Interviewer: The target is an archaeal Holliday junction resolvase: MEIAANGTVYERELKLILAGNDDKLGKIGWIREDIKKRIKSKPFLVVRAAGSHGFDIIIIRQDLSIPIEIKSSKERTLNFSSSSHRSQDQAEEYVEMISKTGVMPLYAYRLKSVNGDPWRVFTFDSEYEGKYRMFAKIIPKLEVTRSGAYMMKWEKGLQLTSLLEYLF

The starting minibinder is: SFAEMLAKGMPTPAQLNEAFDKFMAEQKAAEGAGEKPTPEAKAELLLMVRVYRYLKNGDPDALQ

Backbone model:
């Protein structure tokens, strides 16, 4: 069994962007320079979630905190039940946890080998009523298949660059 | 409508929040009746988000 090196690479990519890492932002051509400046002036504290429970990372700022689950694939569609039920089981746990905390969660879908912004974001329904509540309503929700499984179609997600414009 | 309110002048943050609360109550009632969001409702929400960005950041591009 291989260590999930590709997942770790993409997790680090997203972490460094949201934390305002100067070197990482300098290497990214698909984020406008004015947005890079805004990120660096108002970054998130990014914490990796430990263990098998909870989201992959949590981003923390005085005005907003967001748990984020990261998925990467070469495929443009992810069905949370297609190879195992682990992604589906996690999503069901997340829905339960989110229903009581009122946080705005994200799923960040990274498509391999694309030109431009490779990231798309999705969410669940939440009770989030914070400063960004209007924005939270425009984030696409995970789809549910006929069998009840969650799924994401990469083309249907909100571009990461759009998320950055709203949050920074 | 929010577009009509905006045509009369830039809302205050309180007015924007009030308009959003009214919009969400209407959308919740429609959802309870089995109705899907209309293109007009989606456009109205996006306009509110753009005005929010303008008020928050002073961003003139948010209104394009």
């Amino acid at each position: 069994m291989e260590i999930a090196a590709n997942g770790t690479v993409y997790e680090r990519e997203l972490k460094l962007i949201l934390a305002g890492n100067d070197d990482k932002l300098g290497k990214i051509g698909w984020i406008r320079e004015d947005i890079k400046k805004r990120i660096k002036s108002k970054p998130f504290l990014v914490v990796r979630a430990a263990g098998s429970h909870g989201f992959d990372i949590i981003i923390i700022r005085q005005d907003l905190s967001i748990p984020i689950e990261i998925k990467s694939s070469k495929e443009r569609t992810l069905n949370f039940s297609s190879s195992s039920h682990r992604s589906q089981d996690q999503a069901e746990e997340y829905v339960e946890m989110i229903s009581k905390t009122g946080v705005m969660p994200l799923y960040a879908y990274r498509l391999k080998s694309v030109n431009g912004d490779p990231w798309r974001v999705f969410t669940f329904d939440s009770e989030y009523e914070g400063k960004y509540r209007m924005f939270a309503k425009i984030i696409p929700k995970l789809e549910v298949t006929r069998s009840g499984a969650y799924m994401m179609k990469w083309e249907k997600g909100l571009q990461l660059t759009s998320l950055l414009e709203y949050l920074f | 409508s929010f577009a009509e309110m905006l045509a009369k002048g830039m809302p205050t943050p309180a007015q924007l929040n009030e308009a959003f609360d009214k919009f969400m109550a209407e959308q919740k009632a429609a959802e309870g009746a089995g109705e899907k969001p209309t293109p007009e409702a989606k456009a109205e929400l996006l306009l509110m988000v753009r005005v929010y960005r303008y008020l928050k950041n002073g961003d003139p591009d948010a209104l394009q």

All structures and binding outcomes here are computed, not measured.

The first candidate makes binder swaps N17E and A33K in helix 2, where neither old residue has reliably modelled contacts. Before I order it, does it hurt binding?

Designer: No, it's predicted to help greatly, and it becomes the parent sequence. E17 forms a salt bridge with target R133, while K33 makes no lasting contact. The charge pair may help position the binder, though neither swap is tried alone.

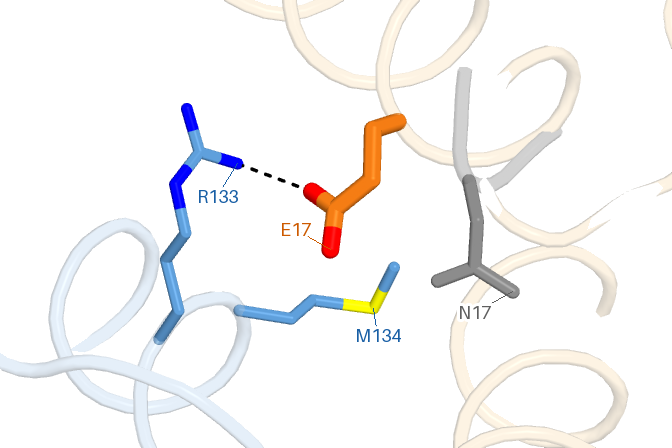
N17E beside target R133 and M134, with the old side chain gray, the new one orange and target residues blue. Dashes in these pictures mark polar contacts in a single prediction; the text goes by what most predictions agree on, which may be fewer bonds.

Interviewer: What's the outcome of F20M, M24W and Y52D? F20 rests against target M134, K137 and I138, and M24 grazes K137. In helix 3, Y52 contacts target K131 and M134 and hydrogen-bonds to G130's backbone.

Designer: A large predicted reduction. No reliable binding arrangement emerges, perhaps because both aromatic rings covering target M134 are gone.

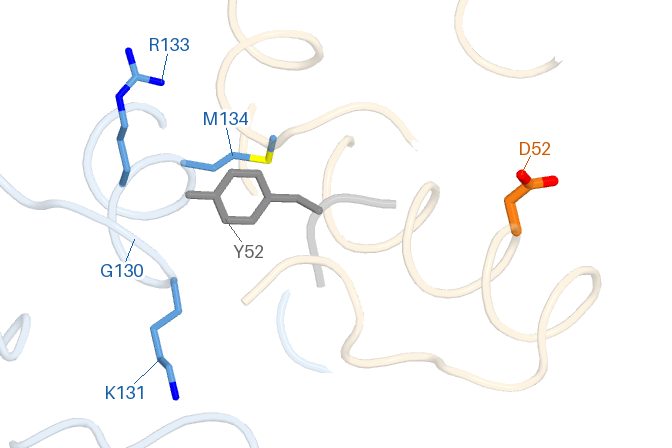
Y52D overlaid on the parent's pose, near target G130, K131 and M134.

Interviewer: Tag E17D, L46F and R53H: better, worse or tie? E17 pairs with target R133, and L46 touches target E165 and Y166. R53 lies against target F135 and F168, hydrogen-bonding to the backbone of Y166 and L167.

Designer: Far worse, by prediction, with no convincing placement. Histidine may fall short of arginine's backbone partners, but any of these swaps could contribute.

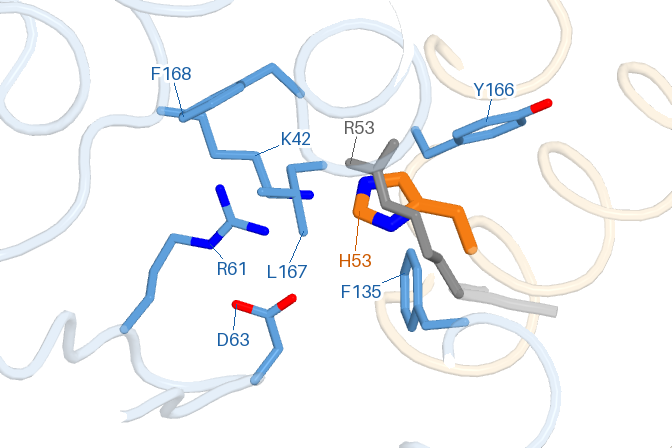
R53H with target F135, Y166, L167 and F168.

Interviewer: Do L46K, M48F and Y52F hurt? L46 meets target E165 and Y166, M48 brushes target M134, and Y52 bonds to target G130.

Designer: Yes, predicted binding suffers badly. The placement becomes uncertain, possibly because a charge enters a packed site and Y52 loses its hydroxyl.

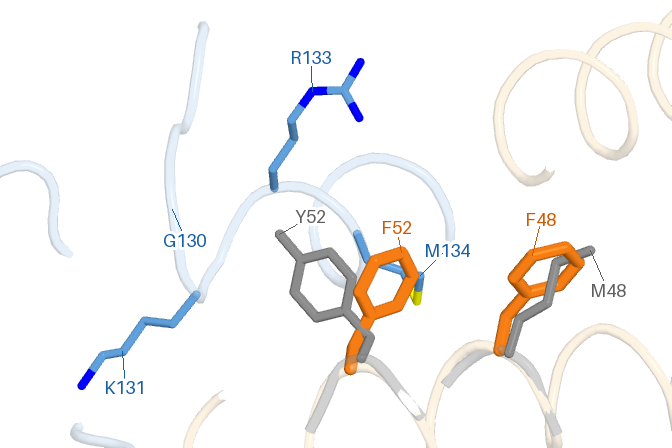
Y52F and M48F overlaid on the parent's pose, near target G130 and M134.

Interviewer: What comes of N57F? The helix 3 asparagine touches target K131.

Designer: A predicted improvement, which we carry forward. F57 contacts target D63, L64, K131, Y132 and F135, so the ring probably fills a partly hydrophobic patch. Binder Y52 also gains hydrogen bonds to the target's backbone, though some packing elsewhere is lost.

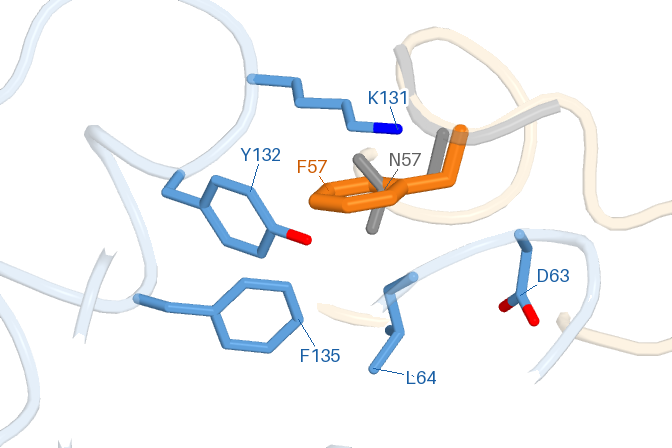
N57F among target D63, L64, K131, Y132 and F135.

Interviewer: Better, worse or tie for E17N with F57L? They replace target R133's salt-bridge partner and that new ring.

Designer: Better in the predictions, so this is now the parent sequence. N17 only brushes target R133, L57 keeps target L64, K131 and F135, and binder V49 and D59 regain packing. The E17 bridge looks dispensable here, but the contacts don't reveal which swap helps.

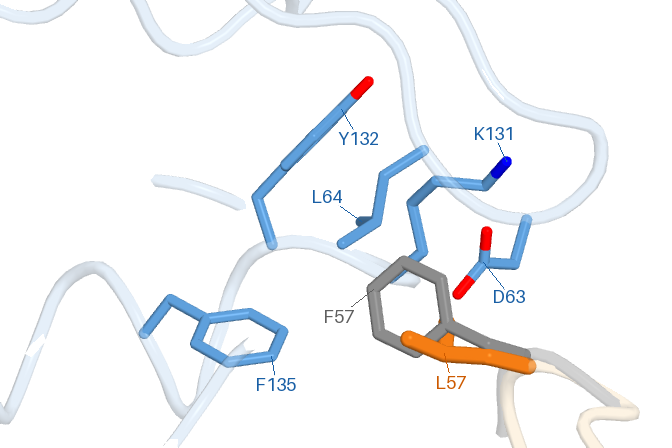
F57L with target L64, K131 and F135.

Interviewer: Would ordering A7K cost me binding? This helix 1 alanine has no regular target partner.

Designer: No, it's predicted to be essentially neutral, and the parent sequence stays. Lysine finds no partner either, which probably explains it.

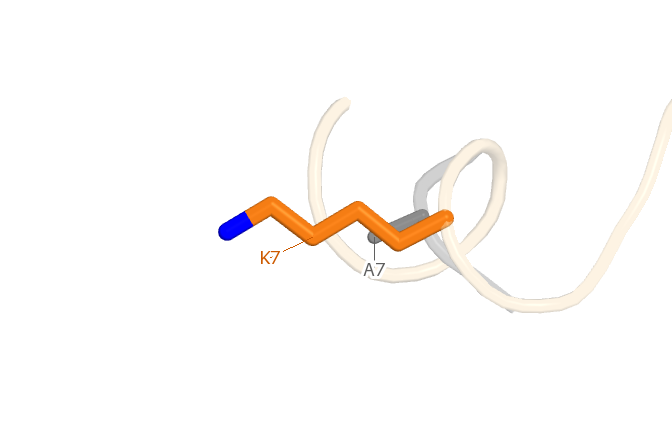
A7K, with no target residue close enough to draw.

Interviewer: What's the outcome of L45K, L57F and D61N? L45 sits against target I138 and Y166, and L57 against target L64, K131 and F135. Loop residue D61 forms a salt bridge with target K42.

Designer: A steep predicted drop. F57 adds target D63, but K45 loses target I138, and N61 gives up the bridge, merely grazing target R38. Since phenylalanine has helped at 57 before, I suspect the charge at hydrophobic position 45 or the missing bridge.

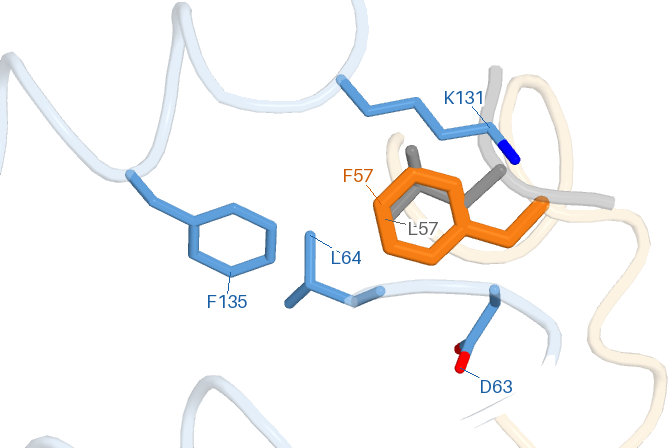
L57F with target D63, L64, K131 and F135.

Interviewer: How would you tag A7K, K56V and L57F? Of the old residues, only L57 keeps steady contact, with target L64, K131 and F135.

Designer: Better, as computed, and all three enter the parent sequence. V56 meets target K131, F57 adds target D63 and Y132, and K7 stays free. Binder N17 also gains a hydrogen bond to target R133. As A7K alone is neutral, broader packing from 56 and 57 together is the likely reason.

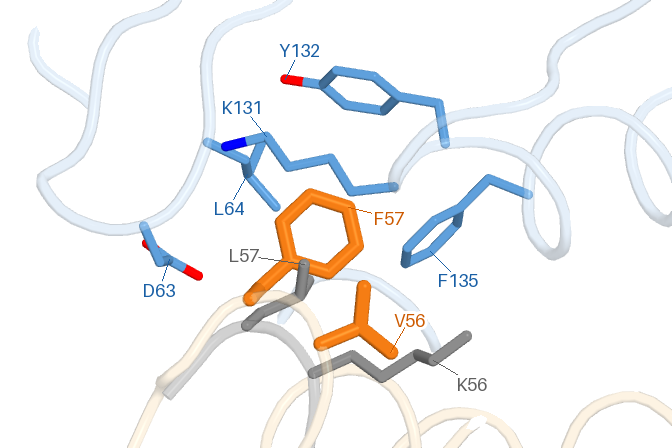
L57F and K56V near target D63, L64, K131, Y132 and F135.

Interviewer: Do D21M and L45W hurt? D21 has a salt bridge to target R133, and L45 contacts target I138 and Y166.

Designer: Yes, modelled binding falls sharply, with no dependable pose. Methionine cannot replace the charge pair, and tryptophan may be too bulky.

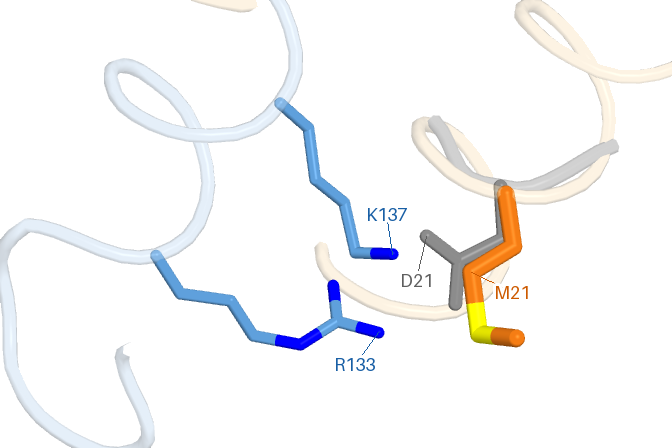
D21M overlaid on the parent's pose, near target R133 and K137.

Interviewer: What happens with L16A, V49L and Y52H? L16 touches target M134, and V49 target F135 and Y166. Y52 lies against target K131 and M134, bonding to their backbone.

Designer: A large predicted reduction. A16 scarcely reaches target M134, and H52 loses the bond to its backbone, although L49 gains contact with it. Binder L45 also loses target Y166. Poorer fit across this hydrophobic surface may be responsible.

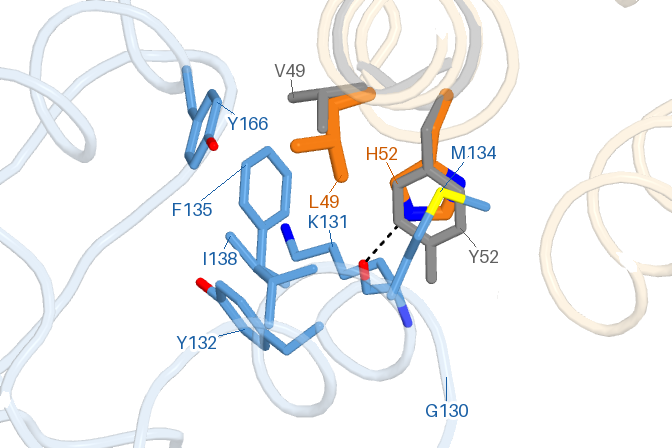
Y52H and V49L with target K131, M134, F135 and Y166.

Interviewer: Which tag fits N17D with Y52H? N17 hydrogen-bonds to target R133, and Y52 to target K131 and M134.

Designer: A predicted tie, so the parent sequence stands. D17 forms a salt bridge with target R133, while H52 keeps the target K131 bond and M134 packing. Histidine may be an adequate substitute, or the bridge may offset its cost.

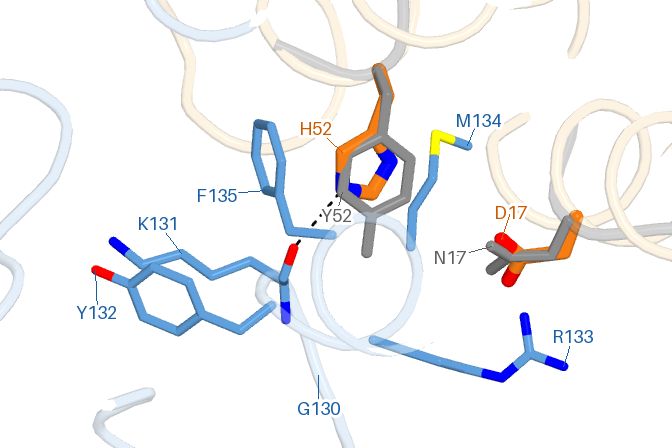
Y52H and N17D with target K131, R133 and M134.

Interviewer: Does Y52Q alone hurt, replacing that same ring against target K131 and M134?

Designer: Yes, predicted binding suffers severely, and the binder has no clear placement. Glutamine can hydrogen-bond, so the ring's shape and packing probably matter.

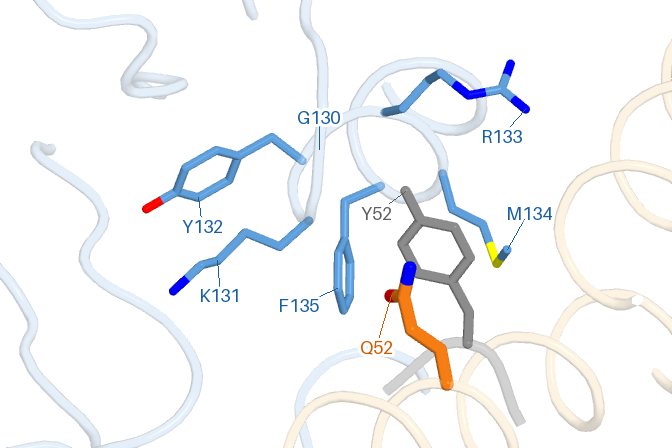
Y52Q near target K131, M134 and F135.

Interviewer: What's the outcome of L45F, at the leucine touching target I138 and Y166?

Designer: A large computed loss. F45 keeps both partners, while binder Q64 loses a backbone hydrogen bond to target R38. The bigger ring may shift the binder, but the contacts don't explain so large a drop.

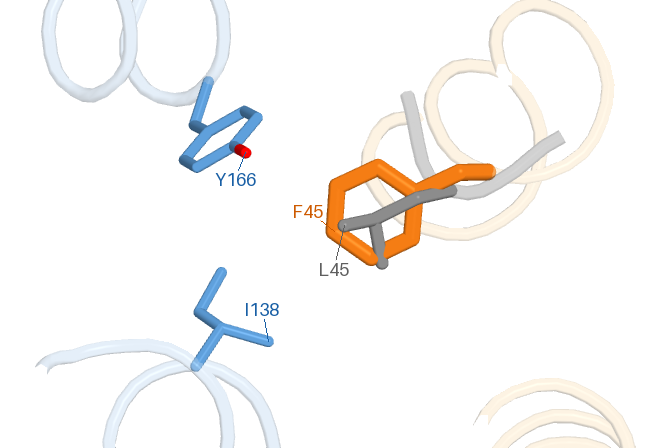
L45F beside target I138 and Y166.

Interviewer: Better, worse or tie for V49F and R53Y? V49 touches target F135 and Y166. R53 contacts target F135, L167 and F168 and bonds to the backbone there, close to the target's likewise positive R61.

Designer: Much worse, by prediction. F49 adds target M134 and I138. Y53 keeps the backbone bonds and hydrogen-bonds to target R61, but loses packing against L167 and F168. Binder F57 also loses target Y132 and F135, so the added bulk may displace it.

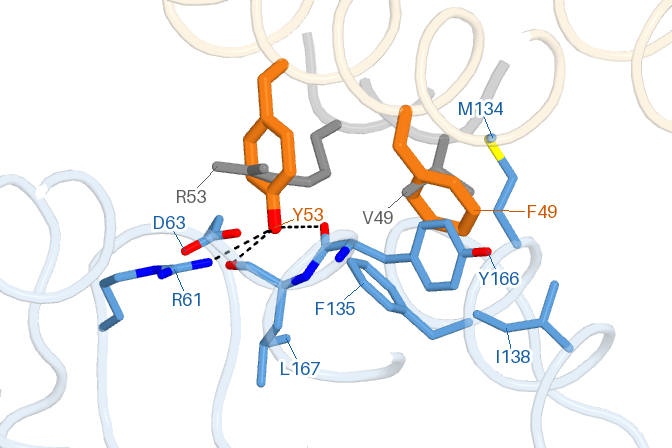
R53Y and V49F with target R61, M134, F135, I138 and Y166.

Interviewer: Before I order D21T, at the aspartate paired with target R133, does it hurt?

Designer: Yes, expected binding weakens greatly, and no trustworthy pose remains. Threonine is uncharged, which suggests this salt bridge is an anchor.

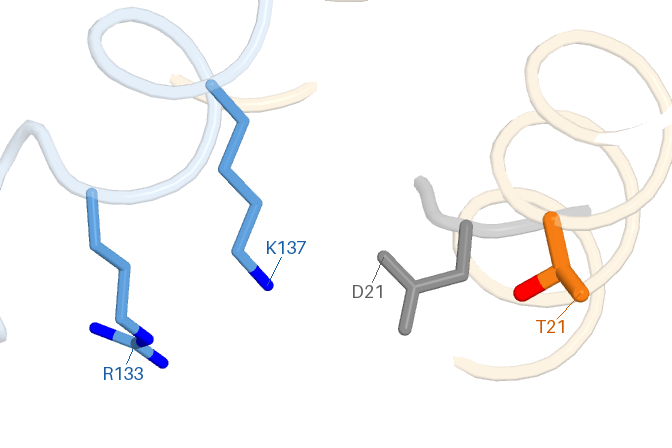
D21T near target R133 and K137.

Interviewer: What results from D21H, L45V and Y52R? On the target, D21 pairs with R133, L45 meets I138 and Y166, and Y52 meets K131 and M134.

Designer: A large predicted reduction, without a reliable placement. Losing the acid, the leucine's reach and the ring could each contribute.

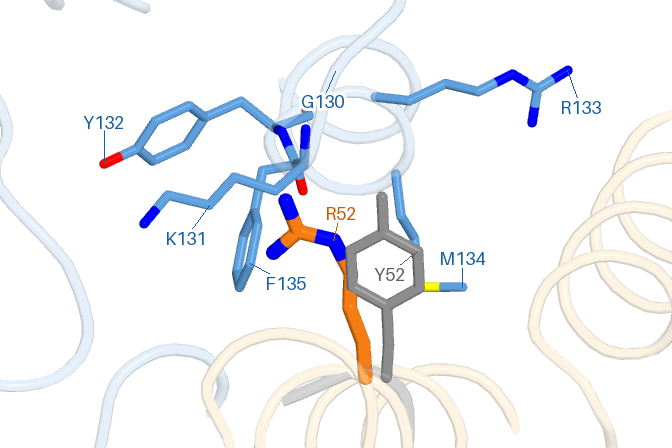
Y52R overlaid on the parent's pose, near target K131 and M134.

Interviewer: Tag N17Y, L45I and R50G. N17 bonds to target R133, L45 touches target I138 and Y166, and R50 sits near the like charge of target R38.

Designer: Far worse, as modelled. Y17 trades the bond for packing against target M134, I45 loses target Y166, and G50 has no stable contact. Those losses, plus glycine's tendency to loosen helices, may outweigh any relief from repulsion.

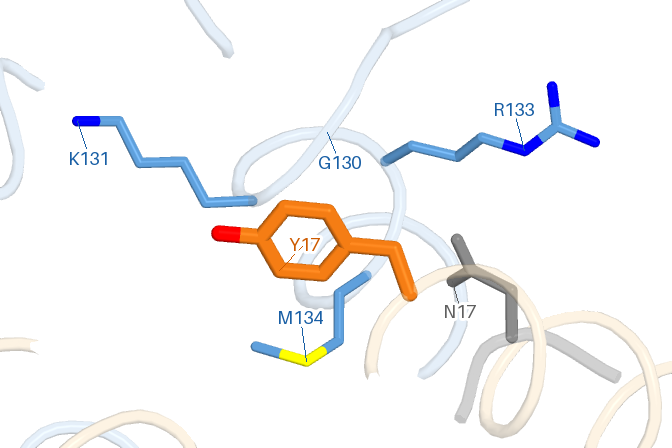
N17Y near target R133 and M134.

Interviewer: Which design comes out best overall?

Designer: The one carrying A7K, A33K, K56V and N57F, predicted to bind far better than the start: SFAEMLKKGMPTPAQLNEAFDKFMAEQKAAEGKGEKPTPEAKAELLLMVRVYRYLVFGDPDALQ

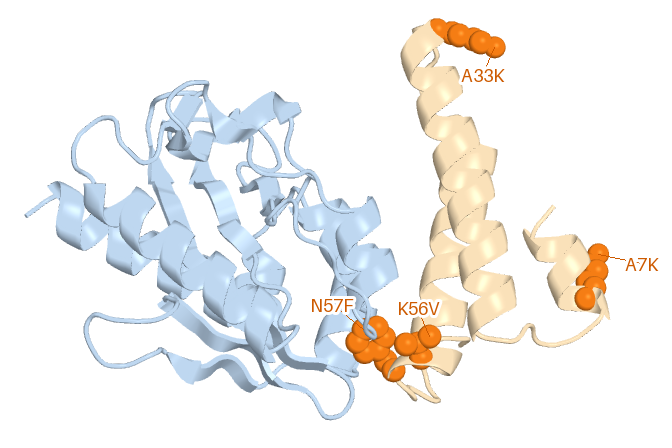
The final complex, with the target pale blue, the binder pale orange and side chains that differ from the start as orange spheres.

Interviewer: What does this target want from a binder?

Designer: The predictions favor closely fitted hydrophobic cover over target M134, F135, I138 and Y166, supplied by binder L16, F20, L45, L46 and V49. They also favor phenylalanine or leucine at 57, with the best design setting V56 beside F57.

For polar contacts, they favor an acid at binder position 21 facing target R133, while 17 is more tolerant. Position 52 seems to need a ring that can hydrogen-bond to the target's backbone. Binder R53's backbone bonds and the salt bridges from D59 and D61 to target K42 look worth keeping, though no swap isolates them.

They argue against phenylalanine at 45, glutamine at 52 and removing the charge at 21. Less certainly, since those swaps come in groups, they discourage lysine at 45 or 46 and extra bulk at 46 or 49.